Scientist: The target is a bacterial DUF2267 domain-containing protein: MSMTGLDVFDSTIQKTNTWLKEIREALHLDDHVGNSPHPEETARRYAYHVLRAVLHQLRDRLTVEEAAQFAAQLPLLVRGIFFEGWDPTDKPLRLRHEEDFLMPIQEELHQIGLTISPQQAARVVFEVLNRHISAGEIADVRAMLPKAIRHLWPEPSAQTA

The starting binder is a nanobody: QVQLQESGGGLVQAGGSLRLSCAASGSVSSLNGMGWYRQAPGKQRELLASINNEGRIIYADSVKDRFTISRDNAKNTVYLQINSLKPEDTAVYYCNSWRRLSSSTYDLYWGQGTQVTVSS

Computed backbone of the complex, before any changes:
Amino acid sequence: MSMTGLDVFDSTIQKTNTWLKEIREALHLDDHVGNSPHPEETARRYAYHVLRAVLHQLRDRLTVEEAAQFAAQLPLLVRGIFFEGWDPTDKPLRLRHEEDFLMPIQEELHQIGLTISPQQAARVVFEVLNRHISAGEIADVRAMLPKAIRHLWPEPSAQTA
Amino acid sequence: QVQLQESGGGLVQAGGSLRLSCAASGSVSSLNGMGWYRQAPGKQRELLASINNEGRIIYADSVKDRFTISRDNAKNTVYLQINSLKPEDTAVYYCNSWRRLSSSTYDLYWGQGTQVTVSS
């Protein structure tokens, strides 16, 4: 039985849950739930905040056209997360240092009480993007980033064409 | 206008420990937190640990079990206890602090750095 009764809604929920599960597993978020009465929900909430924080810093370094092109490859619900609270009038941000990229992520992690480093959060989200977004789009978006930020984003694994 | 002053660096043998201190002065009431970074020659500066106004802490994976950050609110001072030191920990250690300007932008303040050298 479909969860919502509409295939497109069920599909984006399932795809979004897959991305959150991948983040949860790669960051070992179950080890960080402490004595939560709802450890499954807590780990998923952490994964959501990690995904959103990293996507927003990436989004804010892209032009409007690049953000639209990149977002077209996101699952529908992840695309909603990507554009949540977006103000394009002063984008792309011209903040070139790694610390400028990581500080808003660090603040989100502090606020939710998740003790992982923002560098590891970013790396894992970028690895999830590599798994789900075309190699050509990944290459285009990585090329837009300053060198100091780009190194947080590992290149997709090479495979024979 | 925030000034950060580090102390406690120096030369230590492998396996040893040091306690670094960073005192903040100036407009400290507006700071959202403080942290520690290090930079080895030819490498980018890397986050080691940070602590926010609510006492919530982050550590880099590379140092999680060996380094401990703590704070004395009365003195506006953060500390980094660095244990089981290895030659690869040799670097300049920087205190930083930050103030939020918007959801996307922050003022970052840096100390002058303190040298830690670990001999084998």

Numbering each chain sequentially, where do they meet?

Colleague: The binder's CDR3 covers a helical, largely acidic target surface around Asp60, Met103 and Glu107. CDR2 meets target Gln106, His110 and the loop around Thr115, while the framework touches target Glu99 and Pro118. None of these binders has been made or tested, so all structures and outcomes are predictions.

Scientist: The first candidate has Ile58Tyr in CDR2 and Tyr106Phe in CDR3. How does it fare?

Colleague: It is a better predicted binder and becomes the running best. Tyr58 gives up isoleucine's contact with target Leu109 but lies along Thr115, Ile116 and Ser117. Phe106 still covers target Met103, Pro104 and Glu107, suggesting the hydroxyl is dispensable. Neither mutation can take sole credit.

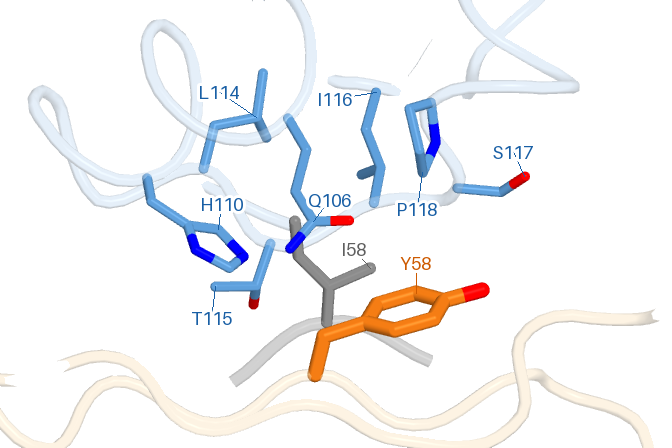
Ile58Tyr near target Thr115, Ile116 and Ser117, with the old side chain gray, the new one orange and target residues blue. Here and below, any dashes link polar atoms that lie close in one sampled model; the description keeps to bonds found in a majority of the models.

Scientist: What about Glu54Asp in CDR2 with Ser104Thr in CDR3?

Colleague: The pair is predicted to be helpful, and both carry forward. Position 54 has no lasting contact either way. Thr104 keeps serine's hydrogen bonds to target Gln57 and Asp60 and adds packing against Asp60, plausibly through its extra methyl group.

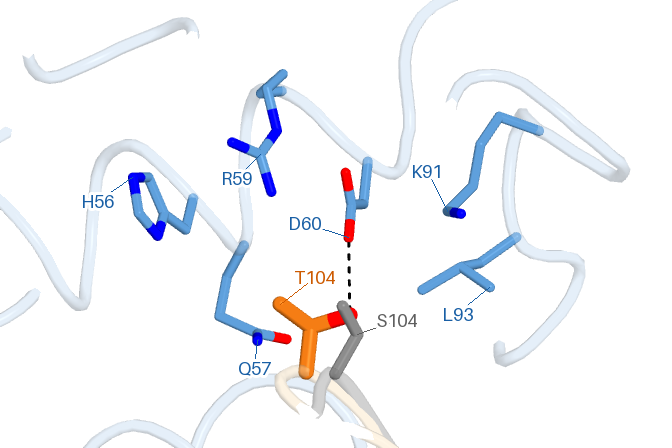
Ser104Thr near target Gln57 and Asp60.

Scientist: And Asn52Thr in CDR2 with Ser103Thr in CDR3?

Colleague: That candidate is a much poorer predicted binder. Either residue at 52 only grazes target Glu107 and His110, and position 103 makes no stable contact, so the contacts leave the drop unexplained.

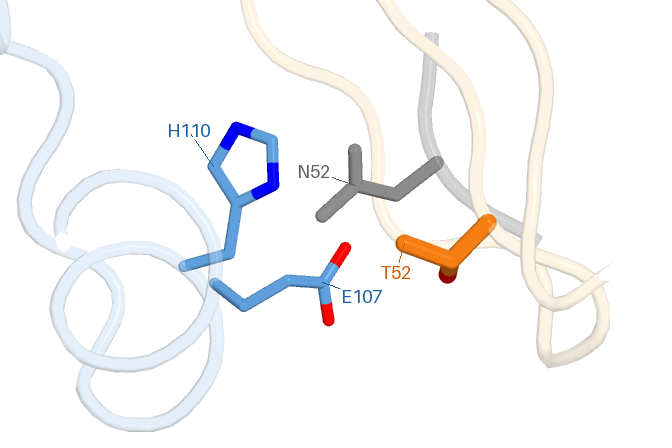
Asn52Thr near target Glu107 and His110.

Scientist: What does Asn52Thr do alone?

Colleague: It is predicted to be very harmful. Thr52 now rests against target His110, while binder Tyr58 loses its contact there. A branched side chain may suit this spot less well than asparagine's amide.

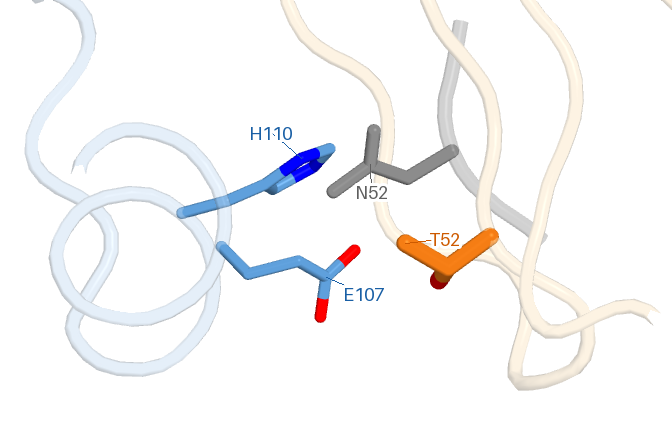
Asn52Thr alone, beside target Glu107 and His110.

Scientist: How about Trp98Tyr and Leu108Phe, both in CDR3?

Colleague: They make a poorer predicted binder. Tyr98 retains tryptophan's contacts with target Met103 and Glu107, and Phe108 retains leucine's with Glu99, Asp100 and Met103. Elsewhere, binder Arg45 gains a salt bridge to target Glu99, but binder Leu47 leaves target Pro118, hinting at a shifted fit.

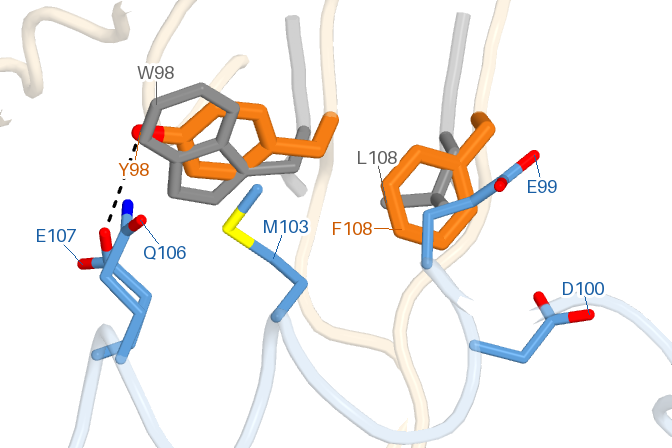
Trp98Tyr and Leu108Phe near target Glu99, Asp100, Met103 and Glu107.

Scientist: And Tyr58Phe with Thr104Leu?

Colleague: This combination is predicted to be severely harmful, and no reliable arrangement of the complex emerges. Both mutations remove hydroxyls. Leucine's side chain cannot replace threonine's hydrogen bond to target Asp60, a possible cause, though Tyr58Phe may contribute.

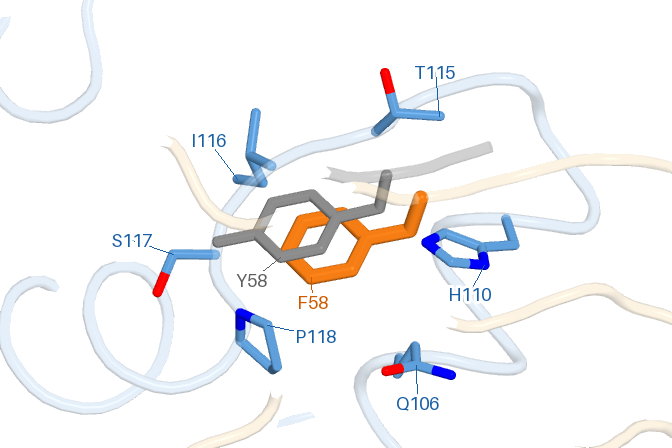
Tyr58Phe near target His110, Thr115, Ile116 and Ser117.

Scientist: What if Asn52Thr is paired with Trp98Tyr?

Colleague: The result is a poorer predicted binder. Both positions keep their target partners, though binder Leu47 again leaves target Pro118. The drop is smaller than with Asn52Thr alone, so these effects do not simply add.

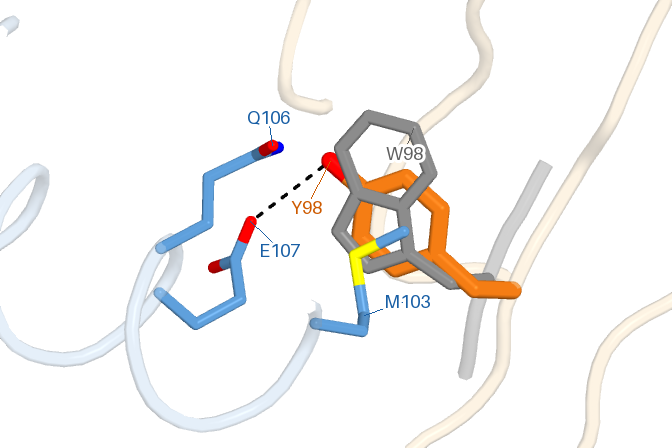
Trp98Tyr near target Met103, Gln106 and Glu107.

Scientist: How does Ile57Pro in CDR2 do with Leu108Phe?

Colleague: Together they are predicted to be strongly harmful. Like isoleucine, Pro57 only brushes the target, and Phe108 keeps leucine's partners. However, binder Trp98 loses its packing on target Glu107, and binder Tyr58 trades target His110 for Gln106 and Pro118. Either mutation could be responsible.

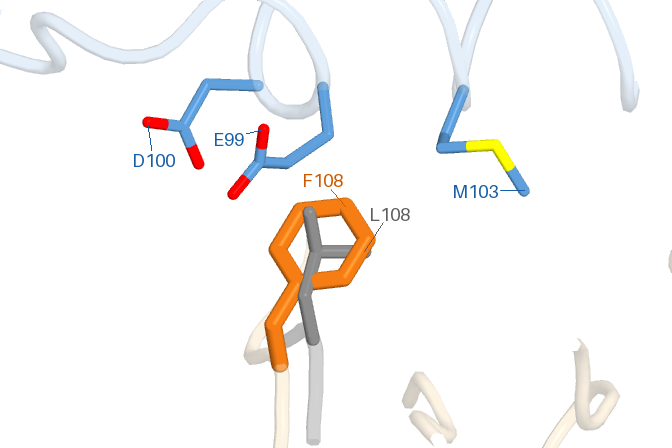
Leu108Phe near target Glu99, Asp100 and Met103.

Scientist: And Arg100Tyr with Phe106Trp, both in CDR3?

Colleague: This candidate is a far poorer predicted binder, with no dependable placement on the target. Binder Arg100 only skims target Glu107, but its positive charge may suit the acidic surface. Tryptophan might also be too large where Phe106 meets target Met103 and Pro104.

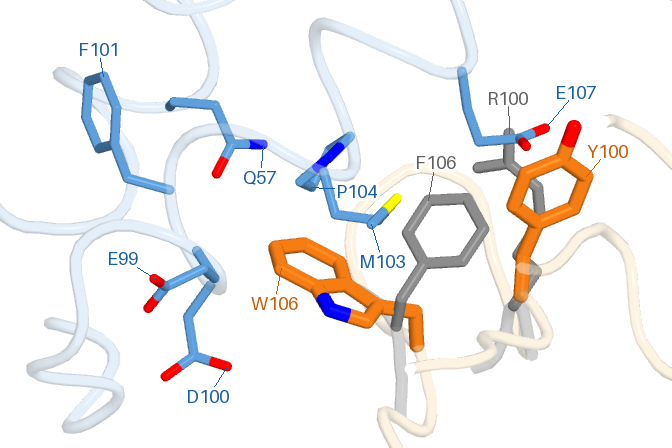
Phe106Trp and Arg100Tyr laid onto the earlier design's pose, near target Met103, Pro104 and Glu107.

Scientist: What about Trp98Tyr by itself?

Colleague: It is predicted to be harmful. Tyrosine still contacts target Met103 and hydrogen-bonds to Glu107, but binder Leu47 loses target Pro118, as in every candidate with Tyr98. Tryptophan's broader ring may seat the binder better.

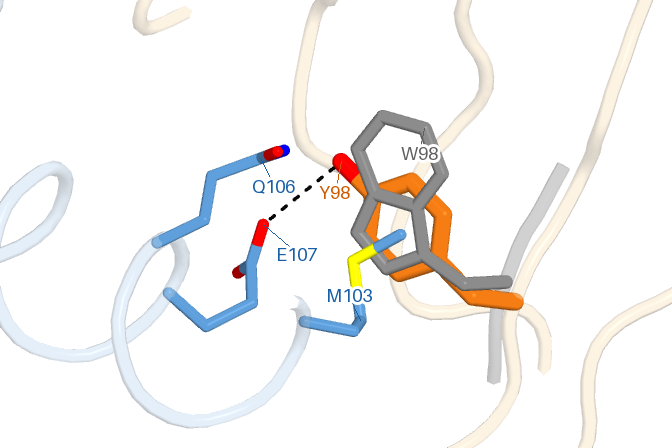
Trp98Tyr alone, beside target Met103 and Glu107.

Scientist: And Arg56Ser in CDR2 with Leu108Arg?

Colleague: They give a much poorer predicted binder. Ser56 loses arginine's packing and hydrogen bonds to the backbone of target His110 and Gln111. Arg108 forms a salt bridge with target Asp100 but abandons Met103. The new charge pair apparently cannot offset those losses.

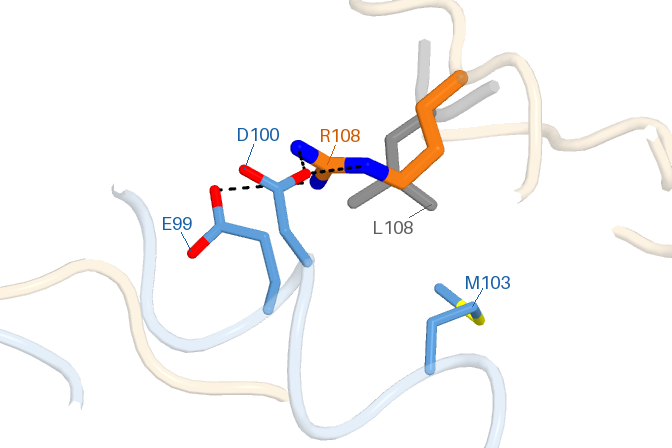
Leu108Arg near target Glu99, Asp100 and Met103.

Scientist: How about Ser50Thr in CDR2 with Leu108Ile?

Colleague: Conservative as they look, the pair is predicted to be very harmful. Thr50 loses serine's hydrogen bond to target Gln106, and Ile108 keeps only Glu99 of leucine's target partners. Both new side chains branch close to the backbone, which may spoil the fit.

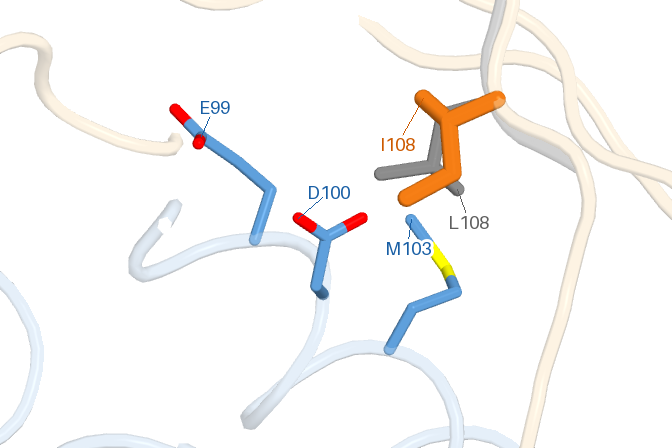
Leu108Ile near target Glu99, Asp100 and Met103.

Scientist: What happens with Asn52Tyr and Arg56Gln?

Colleague: The candidate is a far poorer predicted binder. Tyr52 gains hydrogen bonds to target Gln106 and Glu107, but Gln56 loses arginine's bonds to the target backbone. Binder Thr104 also loses its bond to target Asp60, so local gains may come at the expense of the wider interface.

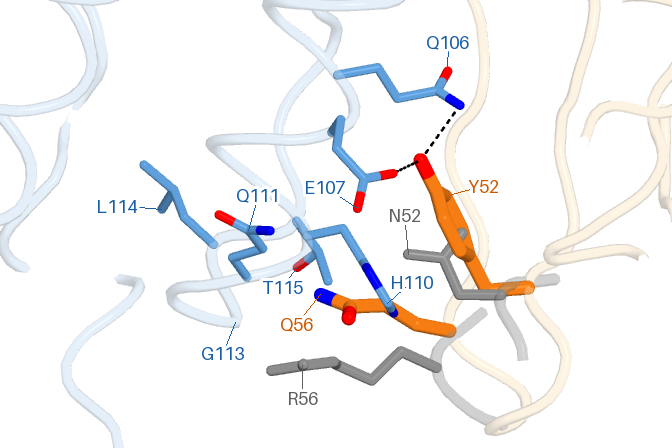
Arg56Gln and Asn52Tyr near target Gln106, Glu107, His110 and Thr115.

Scientist: And Leu108Phe on its own?

Colleague: That mutation is predicted to be strongly harmful. The ring keeps leucine's partners, and binder Arg45 pairs with target Glu99, yet binder Leu47 and Tyr58 lose target Pro118 and His110, respectively. The added bulk may nudge the binder out of place.

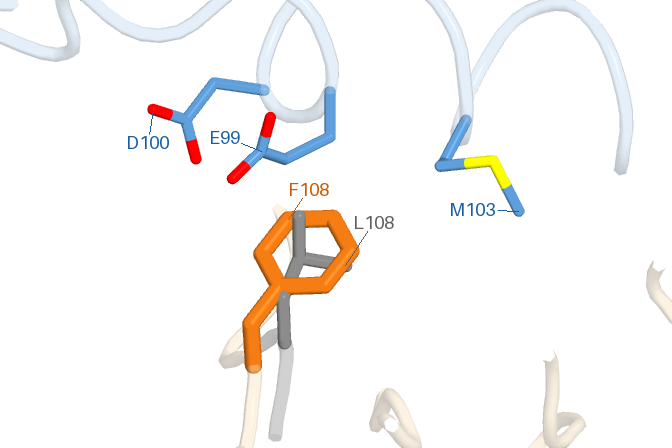
Leu108Phe alone, beside target Glu99, Asp100 and Met103.

Scientist: What does Ile57Pro do alone?

Colleague: It yields a better predicted binder, the new running best. Pro57 has no persistent target contact, but binder Asp54 and Arg56 gain hydrogen bonds to target His110, and Asn52 packs against it as Tyr58 lets go. Proline restricts the backbone and may shape CDR2 around that histidine. This points to Leu108Phe as the problem in their earlier pairing.

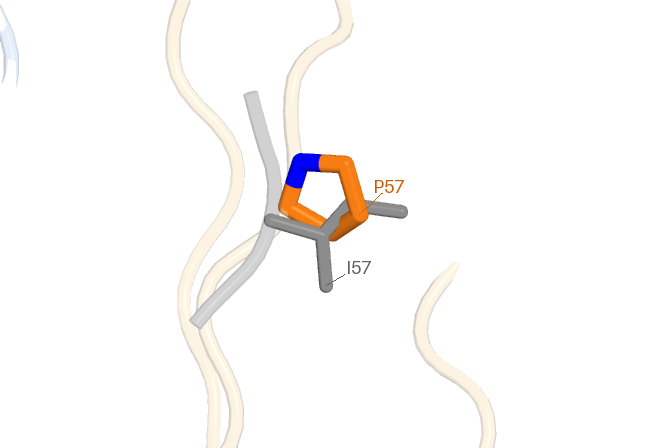
Ile57Pro, with no target residue close enough to be drawn.

Scientist: And Asn96Val with Leu108Tyr, both in CDR3?

Colleague: The pair is predicted to be severely harmful, leaving no trustworthy pose. Binder Asn96 only grazes target Met103, whereas Leu108 sits against it. Another aromatic ring at 108 is a plausible cause, though the valine's share is unknown.

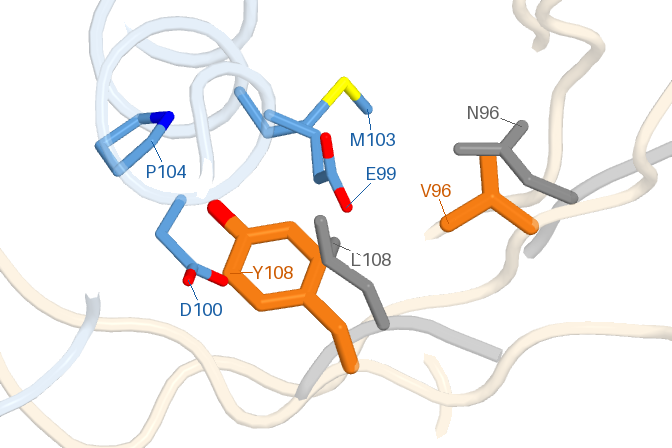
Leu108Tyr and Asn96Val near target Glu99, Asp100 and Met103.

Scientist: What about Asn32Asp in CDR1 with Asp54Asn?

Colleague: That makes a much poorer predicted binder. Asn54 loses aspartate's hydrogen bond to target His110, and binder Asn52 and Arg56 lose contacts there too. Asp32 loses asparagine's faint contact with target Glu107, perhaps through charge repulsion. Their effects cannot be separated.

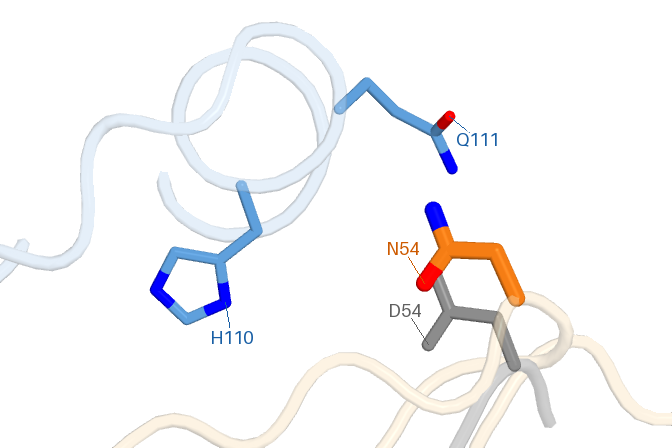
Asp54Asn near target His110 and Gln111.

Scientist: Which design comes out best overall?

Colleague: The one carrying Glu54Asp, Ile57Pro, Ile58Tyr, Ser104Thr and Tyr106Phe. It is a far better predicted binder than the start, with a confidently modelled interface: QVQLQESGGGLVQAGGSLRLSCAASGSVSSLNGMGWYRQAPGKQRELLASINNDGRPYYADSVKDRFTISRDNAKNTVYLQINSLKPEDTAVYYCNSWRRLSSTTFDLYWGQGTQVTVSS

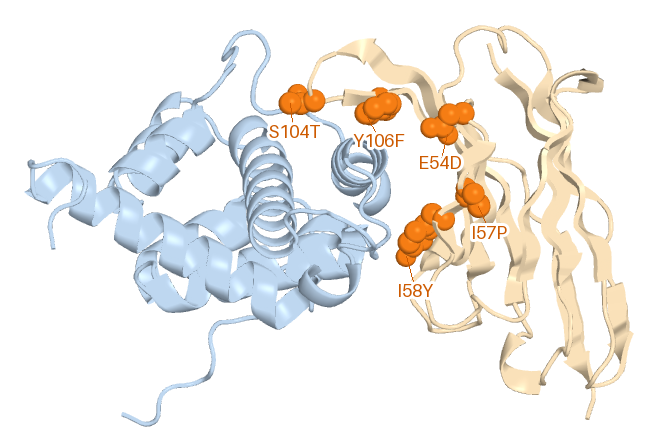
The final complex, with the target pale blue, the binder pale orange and side chains that differ from the start as orange spheres.

Scientist: So what does this target want from a binder?

Colleague: Around target Met103, the predictions favor closely fitted hydrophobic side chains: Trp98, which also hydrogen-bonds to target Glu107, Phe106 and Leu108. Target Asp60 suits a small hydroxyl-bearing residue such as Thr104, while the framework rests on target Glu99 and Pro118.

In CDR2, they favor polar partners: Ser50 for target Gln106, and Asn52, Asp54 and Arg56 around target His110. Pro57 appears to support that arrangement, and Tyr58 lines the neighboring target loop and hydrogen-bonds to the backbone of Ser117.

They disfavor threonine at binder position 52, tyrosine at 98 and phenylalanine at 108. Every other replacement of Leu108 or Arg56 also fares badly, though only in paired mutations. A new salt bridge or hydrogen bond is no assurance of better predicted binding when existing contacts are lost along the way.